Nanobody variants against a Sphingomonadales HPt domain-containing protein

The target is an HPt domain-containing protein from Sphingomonadales, possibly one domain of a longer chain. The nanobody (VHH) is modelled against an almost entirely helical site.

Target sequence: MNHDRNLFVHAEMLKLLDGLPAELVGQHPLQFLMHLDHVRQKATQYGLAALRDLSCILETALQPALETGGATTIARTYLEAMRATLDCDEMNPAMTEALMANVALRLGGQP

Starting nanobody: EVQLVESGGGLVQPGRSLTLSCAASGFVSIIRDVGWYRQAPGKQRELVAAIAGTIPYYADSVKGRFTISRDNAKNSIYLQMNSLRPEDTALYYCAANVEGRPRIYWGQGTQVTVSS

The two are predicted to dock like this:
Amino acid sequence: MNHDRNLFVHAEMLKLLDGLPAELVGQHPLQFLMHLDHVRQKATQYGLAALRDLSCILETALQPALETGGATTIARTYLEAMRATLDCDEMNPAMTEALMANVALRLGGQP
Amino acid sequence: EVQLVESGGGLVQPGRSLTLSCAASGFVSIIRDVGWYRQAPGKQRELVAAIAGTIPYYADSVKGRFTISRDNAKNSIYLQMNSLRPEDTALYYCAANVEGRPRIYWGQGTQVTVSS
């Protein structure tokens, strides 16, 4: 029962993320932000705390980046981390912190 | 260039309703997507509602209480706000992106204050 439910939840979330490619932020930023918040709502509904938290952090990071540049790179990096949370059956705070550290390294090491 | 001008803000009692309007002018391209954001003092601007194409979206905190709509013929965007709460107190911004431009245009905001 929980195993089958987890498979459905993860598959639905991956489908939602397929509708949120990083290049969308450059062409249709309001549409990107709308879909990102839909991902956050569903992650909250399904109890996917890591995915919810990464969605919130991405939205916050994008607000200045949409004005100053770099939004597509930021979106791509966070979306990869968000997809990675769905590769695990359970995420814990330490795993979430590791994903966040990897995101910070990748964004700080890029021009 | 594109200008967005909000109106309809004010002081209202909890449980009452307000309608915000946003008039768009000065554009040479089609407005693609529209939204309403709000910013309370000391907080970051947050999305309240948006329309992409014909599909509306709402933040959890306003679902069932707020309705976004647009009238493309008038280049106007509306936010119907029902059952207002003190937590809805904020400066409300209209937002839009236009075809062919990768940025969000913002209005100057209209103040909504919900207090007894």

The site comprises much of target G26 to Q41 and a second stretch from E59 to E67. Numbering is sequential along each chain and follows no antibody scheme. The structures and outcomes here are all computed, and none is measured. Each variant is made from, and compared with, the best design so far, called the incumbent. Mutations are always in the binder.

The first mutation is D to N at position 33 in CDR1, where the aspartate rests against target L30. The modelled interface deteriorates. The variant has no reliable pose, and since the two side chains are similar in shape, the carboxylate probably matters.

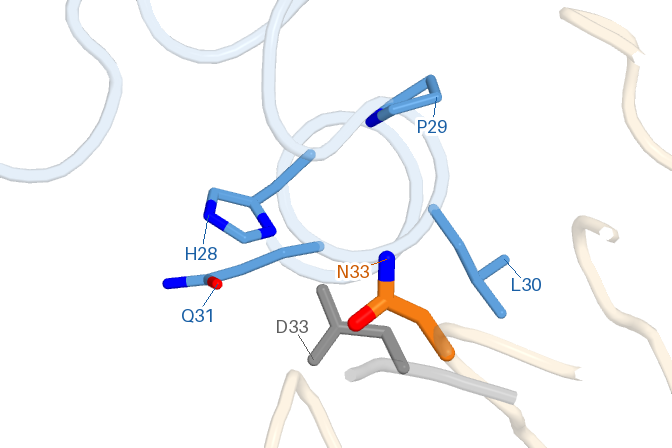
D to N at position 33, with the old side chain gray, the new one orange and target H28 to Q31 blue. Dashes in these pictures mark polar contacts in a single prediction; the discussion ignores those that don't recur across predictions.

I to M at position 55 changes a CDR2 residue with no consistent target contact. By the model, binding is about as likely as before. Methionine finds no partner either, and although binder L47 now meets target D37 and binder Y57 meets target H38, the incumbent stays.

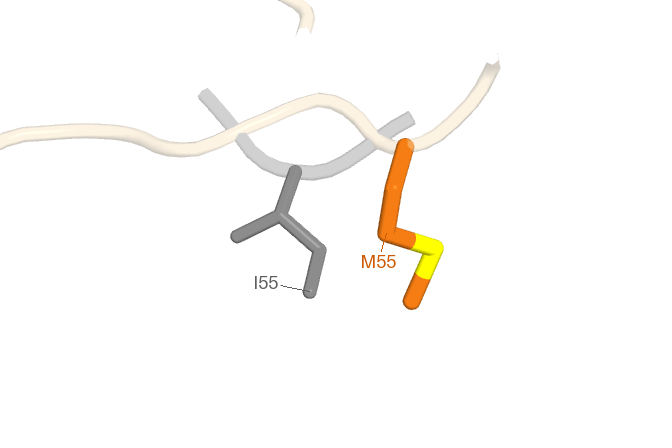
I to M at position 55, with no target residue close enough to draw.

In CDR3, P to T at position 102 replaces a proline lying against target G26. The modelled interface holds level, and proline is retained. Threonine only grazes target G26 and P29, so the proline contact seems to contribute little.

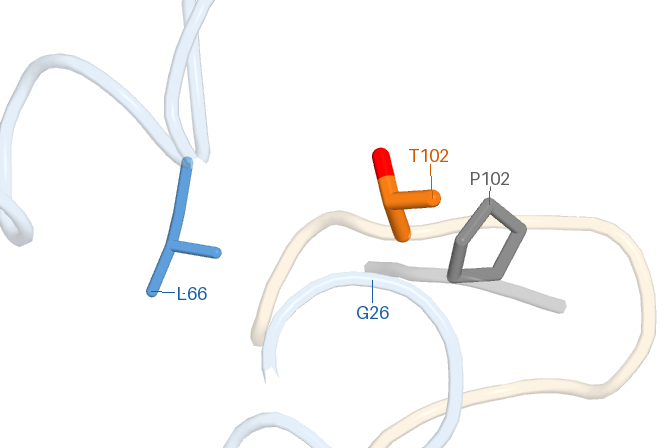
P to T at position 102, with target G26 and L66.

D to Q at position 33 replaces the aspartate beside target L30. This variant is far less likely to bind, by the model. It cannot be placed with confidence, perhaps because glutamine both removes the charge and adds length.

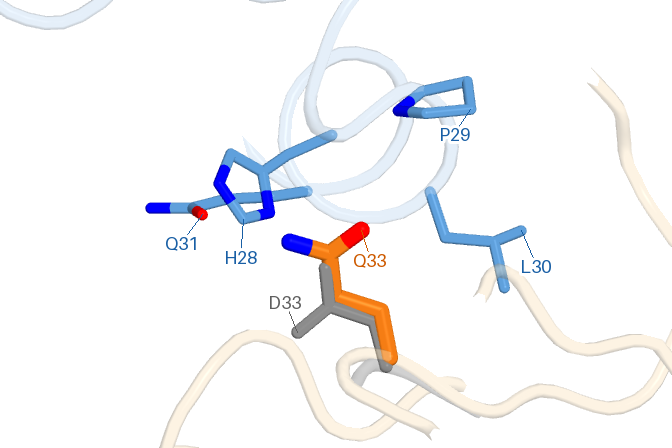
D to Q at position 33, overlaid on the incumbent's pose, with target H28 to Q31.

Binder A52 in CDR2 touches target Q31 and M34. With A to S at position 52, the modelled interface is essentially unchanged, and alanine stays. Serine keeps both contacts and adds a hydrogen bond to target Q31, which may only repay the cost of taking its hydroxyl out of water.

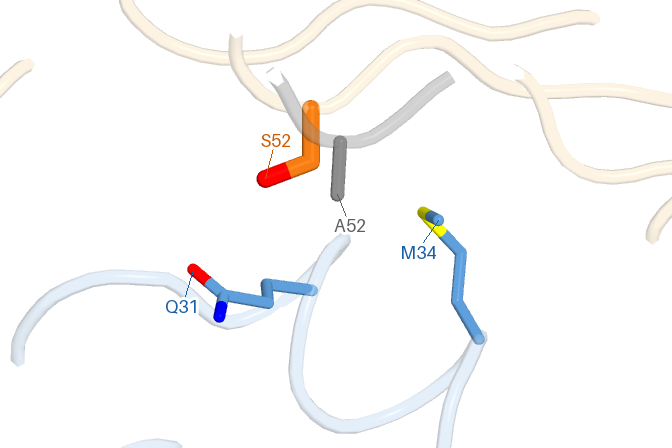
A to S at position 52, with target Q31 and M34.

I to L at position 55 rearranges a side chain that has no steady partner. Predicted binding hardly changes, so the incumbent stands. Leucine behaves like methionine, making no lasting contact itself while binder L47 and Y57 gain the same neighbours.

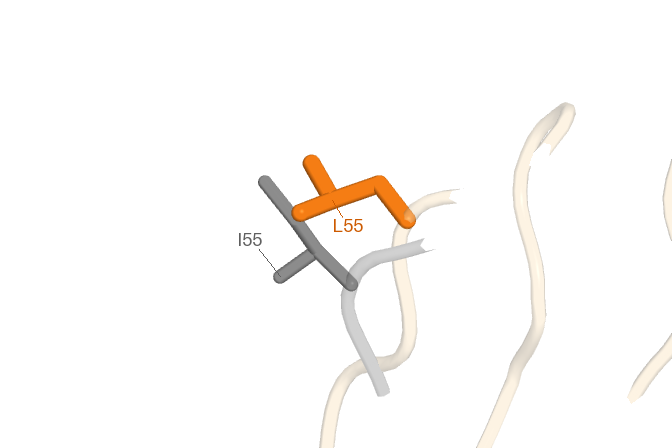
I to L at position 55, with no target residue within drawing range.

I to W at position 104 alters the CDR3 residue that sits against target P29, L30 and L66. The modelled interface deteriorates sharply. No dependable pose emerges, suggesting that this hydrophobic patch accommodates a branched aliphatic group but lacks room for an indole.

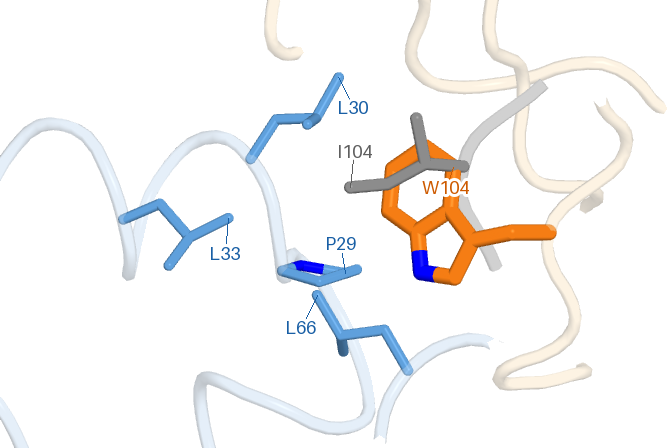
I to W at position 104, with target P29, L30, L33 and L66.

The next variant pairs P to T at position 56 with N to S at position 97. The proline has no regular contact, while the asparagine touches target P29. The modelled interface improves, and both mutations enter the incumbent. Binder T56 has no steady partner, S97 still touches target P29, and binder A95 loses target L30. A freer CDR2 backbone or a smaller CDR3 side chain could be responsible, but their effects cannot be separated.

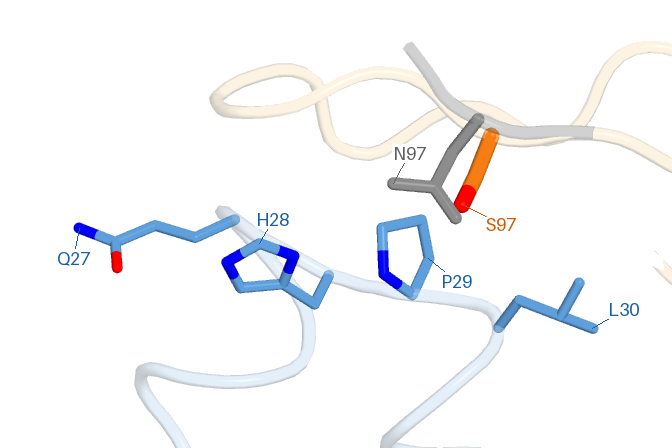
N to S at position 97, with target Q27 to L30.

In this incumbent, binder D33 touches target L30 and hydrogen-bonds to target Q31. D to S at position 33 makes the design far less likely to bind, by the model. The pose becomes uncertain, plausibly because short, neutral serine cannot stand in for the carboxylate.

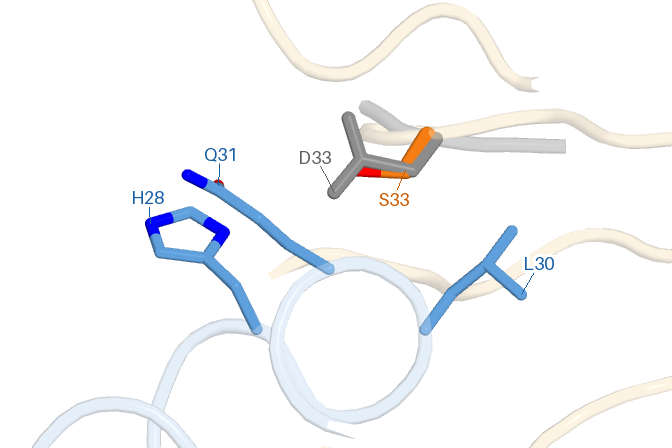
D to S at position 33, with target H28, L30 and Q31.

S to T at position 97 adds a methyl group to the serine against target P29. A large deterioration of the modelled interface follows, leaving no trustworthy pose. Both asparagine and serine are accommodated here, so branching close to the backbone is a likelier problem than size alone.

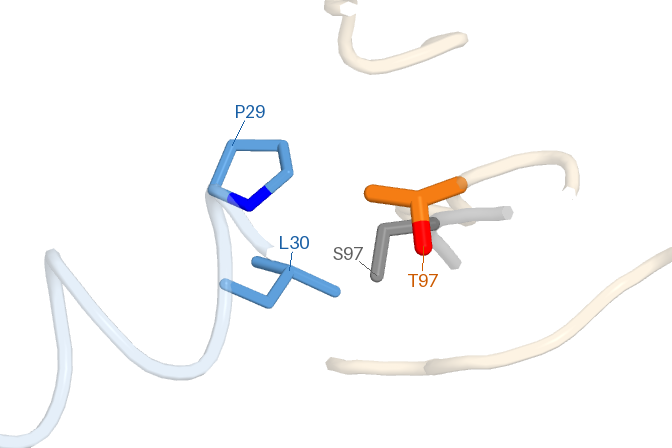
S to T at position 97, with target P29 and L30.

G to T at position 35 puts a side chain on a CDR1 glycine that only brushes target L30. The variant is more likely to bind, by the model, and becomes the incumbent. Threonine settles against L30, probably filling a gap, while binder Y37 loses that contact. Binder R45 reaches target Q63, binder A50 meets target M34, and binder Y57 hydrogen-bonds to the backbone of target H38.

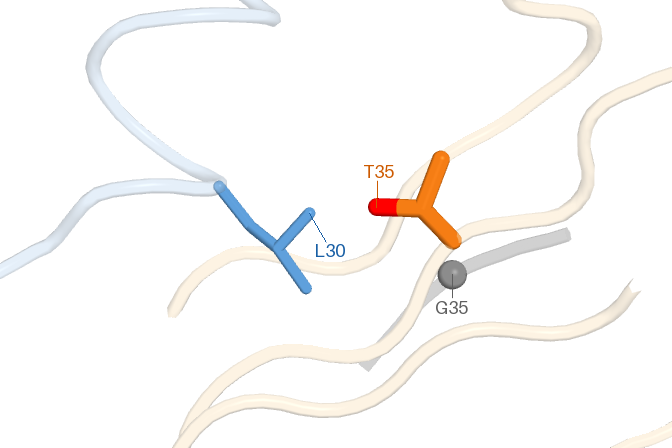
G to T at position 35, with target L30.

R to T at position 101 comes together with P to Y at position 102. The arginine skims target G26, Q27 and P29, and the proline rests on G26. The modelled interface deteriorates severely, with no reliable placement of the binder. Losing the charge, adding a bulky ring or both may unsettle CDR3.

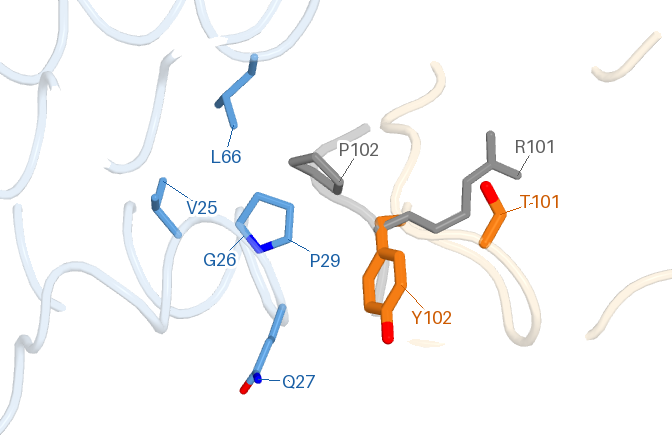
R to T at position 101 and P to Y at position 102, overlaid on the incumbent's pose, with target G26, Q27, P29 and L66.

R to F at position 101 changes only that arginine, with its light contacts to target G26, Q27 and P29. By the model, binding is much less likely, and no pose is convincing. Such faint contacts do not explain the loss, though the loop may need a charged or flexible residue here.

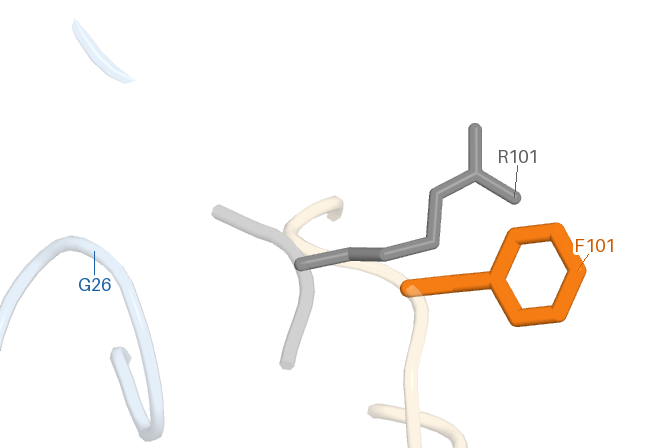
R to F at position 101, overlaid on the incumbent's pose, with target G26.

T to G at position 54 removes a CDR2 side chain with no consistent target contact. The modelled interface improves greatly, and the mutation is carried forward. Glycine has no steady partner either, so direct contacts offer no explanation. It may permit a backbone turn that seats the neighbouring residues better.

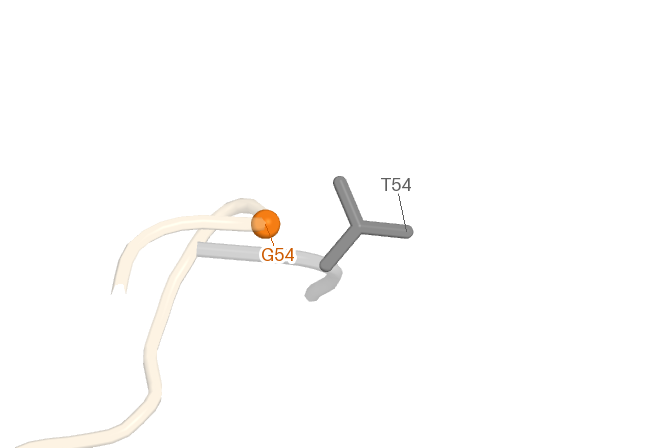
T to G at position 54, with no target residue near enough to show.

A to L at position 52 enlarges the residue facing target Q31 and M34. The result is far less likely to bind, by the model. Leucine keeps both partners, but the pose shifts. New contacts form, including a hydrogen bond from binder Q44 to target R40, while binder R45, L47 and A50 lose target Q63, D37 and M34 respectively. As alanine and serine both fit, leucine is probably too large.

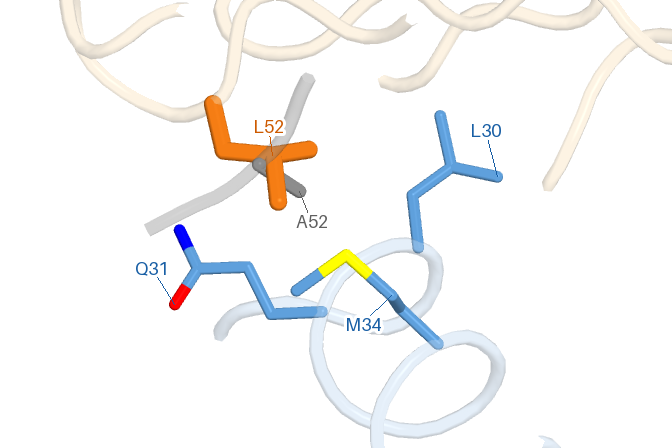
A to L at position 52, with target L30, Q31 and M34.

Nearby, A to L at position 50 replaces an alanine touching target M34. The modelled interface deteriorates markedly. Leucine reaches both target L30 and M34, but binder A52 and I55 lose M34 and binder R45 loses target Q63. Despite some gains elsewhere, the larger side chain appears to crowd out its neighbours.

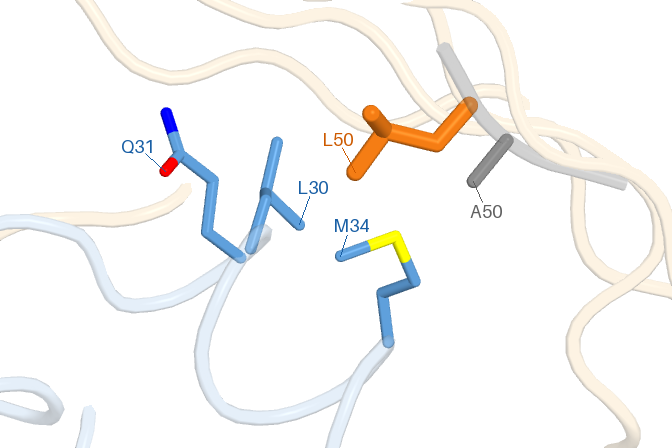
A to L at position 50, with target L30, Q31 and M34.

Another variant combines G to A at position 53 with Y to F at position 57. The glycine grazes target Q31. The tyrosine lies across target M34, D37 and H38, hydrogen-bonding to D37, Q41 and the backbone of D37 and H38. The pair leaves the design much less likely to bind, by the model. Alanine still grazes Q31, but phenylalanine keeps only M34 and the binder shifts. The missing hydroxyl is a likely cause, although alanine could also strain the loop.

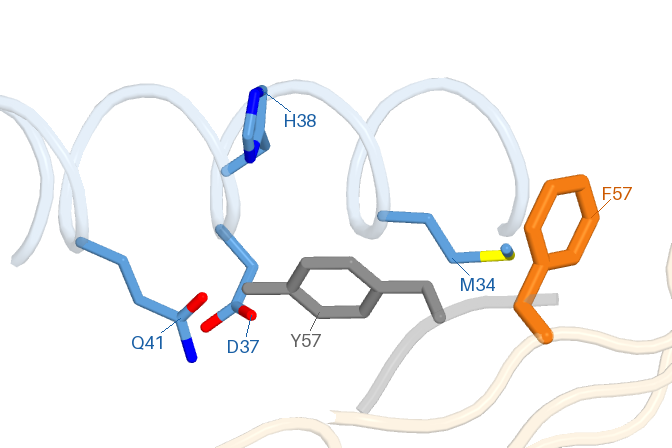
Y to F at position 57, with target M34, D37, H38 and Q41.

A to S at position 59 adds a hydroxyl to a residue in faint contact with target Q41. The modelled interface is about as good as before, and the incumbent remains. Serine merely brushes target D37 and Q41, apparently too lightly to matter.

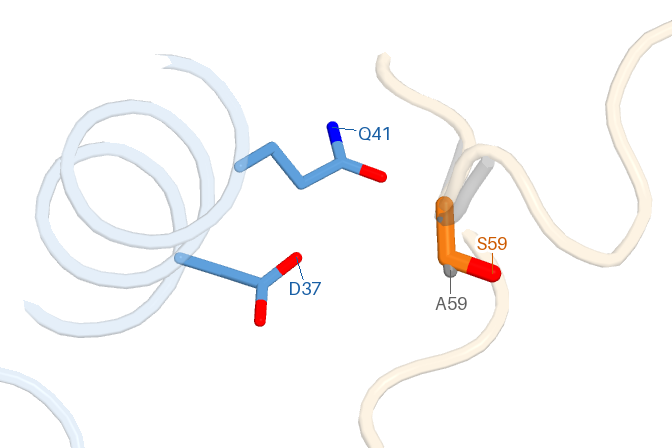
A to S at position 59, with target D37 and Q41.

D to M at position 33 is combined with A to V at position 52. The aspartate contacts target L30, and the alanine target Q31 and M34. The modelled interface deteriorates steeply, and the binder has no settled pose. Either mutation could be responsible, since one removes the carboxylate and the other adds bulk where space seems tight.

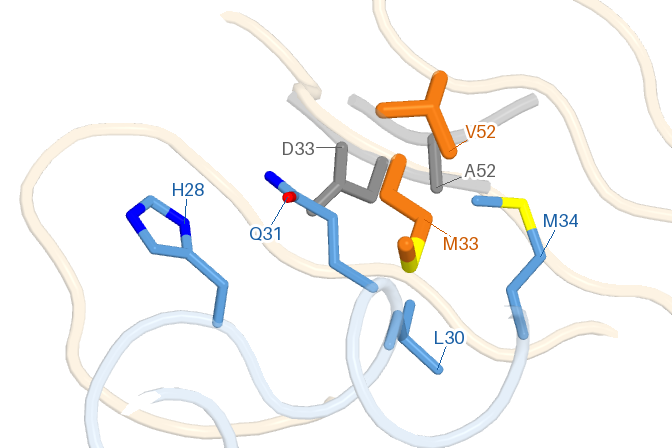
D to M at position 33 and A to V at position 52, overlaid on the incumbent's pose, with target H28, L30, Q31 and M34.

The best design overall carries G to T at position 35, T to G at position 54, P to T at position 56 and N to S at position 97. Its interface is confidently predicted, and by the model it is far more likely to bind than the start.

Final nanobody: EVQLVESGGGLVQPGRSLTLSCAASGFVSIIRDVTWYRQAPGKQRELVAAIAGGITYYADSVKGRFTISRDNAKNSIYLQMNSLRPEDTALYYCAASVEGRPRIYWGQGTQVTVSS

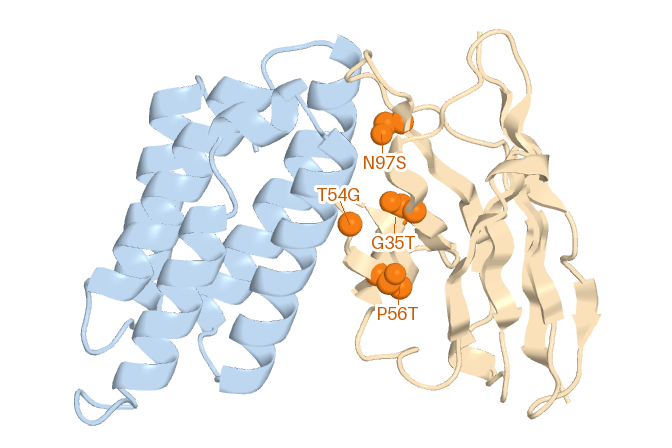
The final complex, with the target pale blue, the binder pale orange and side chains that differ from the start as orange spheres.

The predictions favor a binder that fits closely around target L30 and M34. Binder D33, A95 and I104 surround L30, with I104 also covering target P29. Small residues at binder positions 50 and 52 leave room for M34, which binder I55 and Y57 also touch. That tyrosine supplies hydrogen bonds to target D37, H38 and Q41. Binder R32, R45, L47 and D60 complete the interface against target H28, Q63, D37 and Q41 respectively.

On the binder, the predictions also favor glycine at 54, threonine at 35, and serine at 97 together with threonine at 56, although none is a steady contact in the final model. They argue against replacing D33 with a neutral residue, placing leucine at 50 or 52, adding a branch next to the backbone at 97, or introducing aromatic bulk at 101 or 104. G53 and Y57, changed only as a pair, are best kept as they are.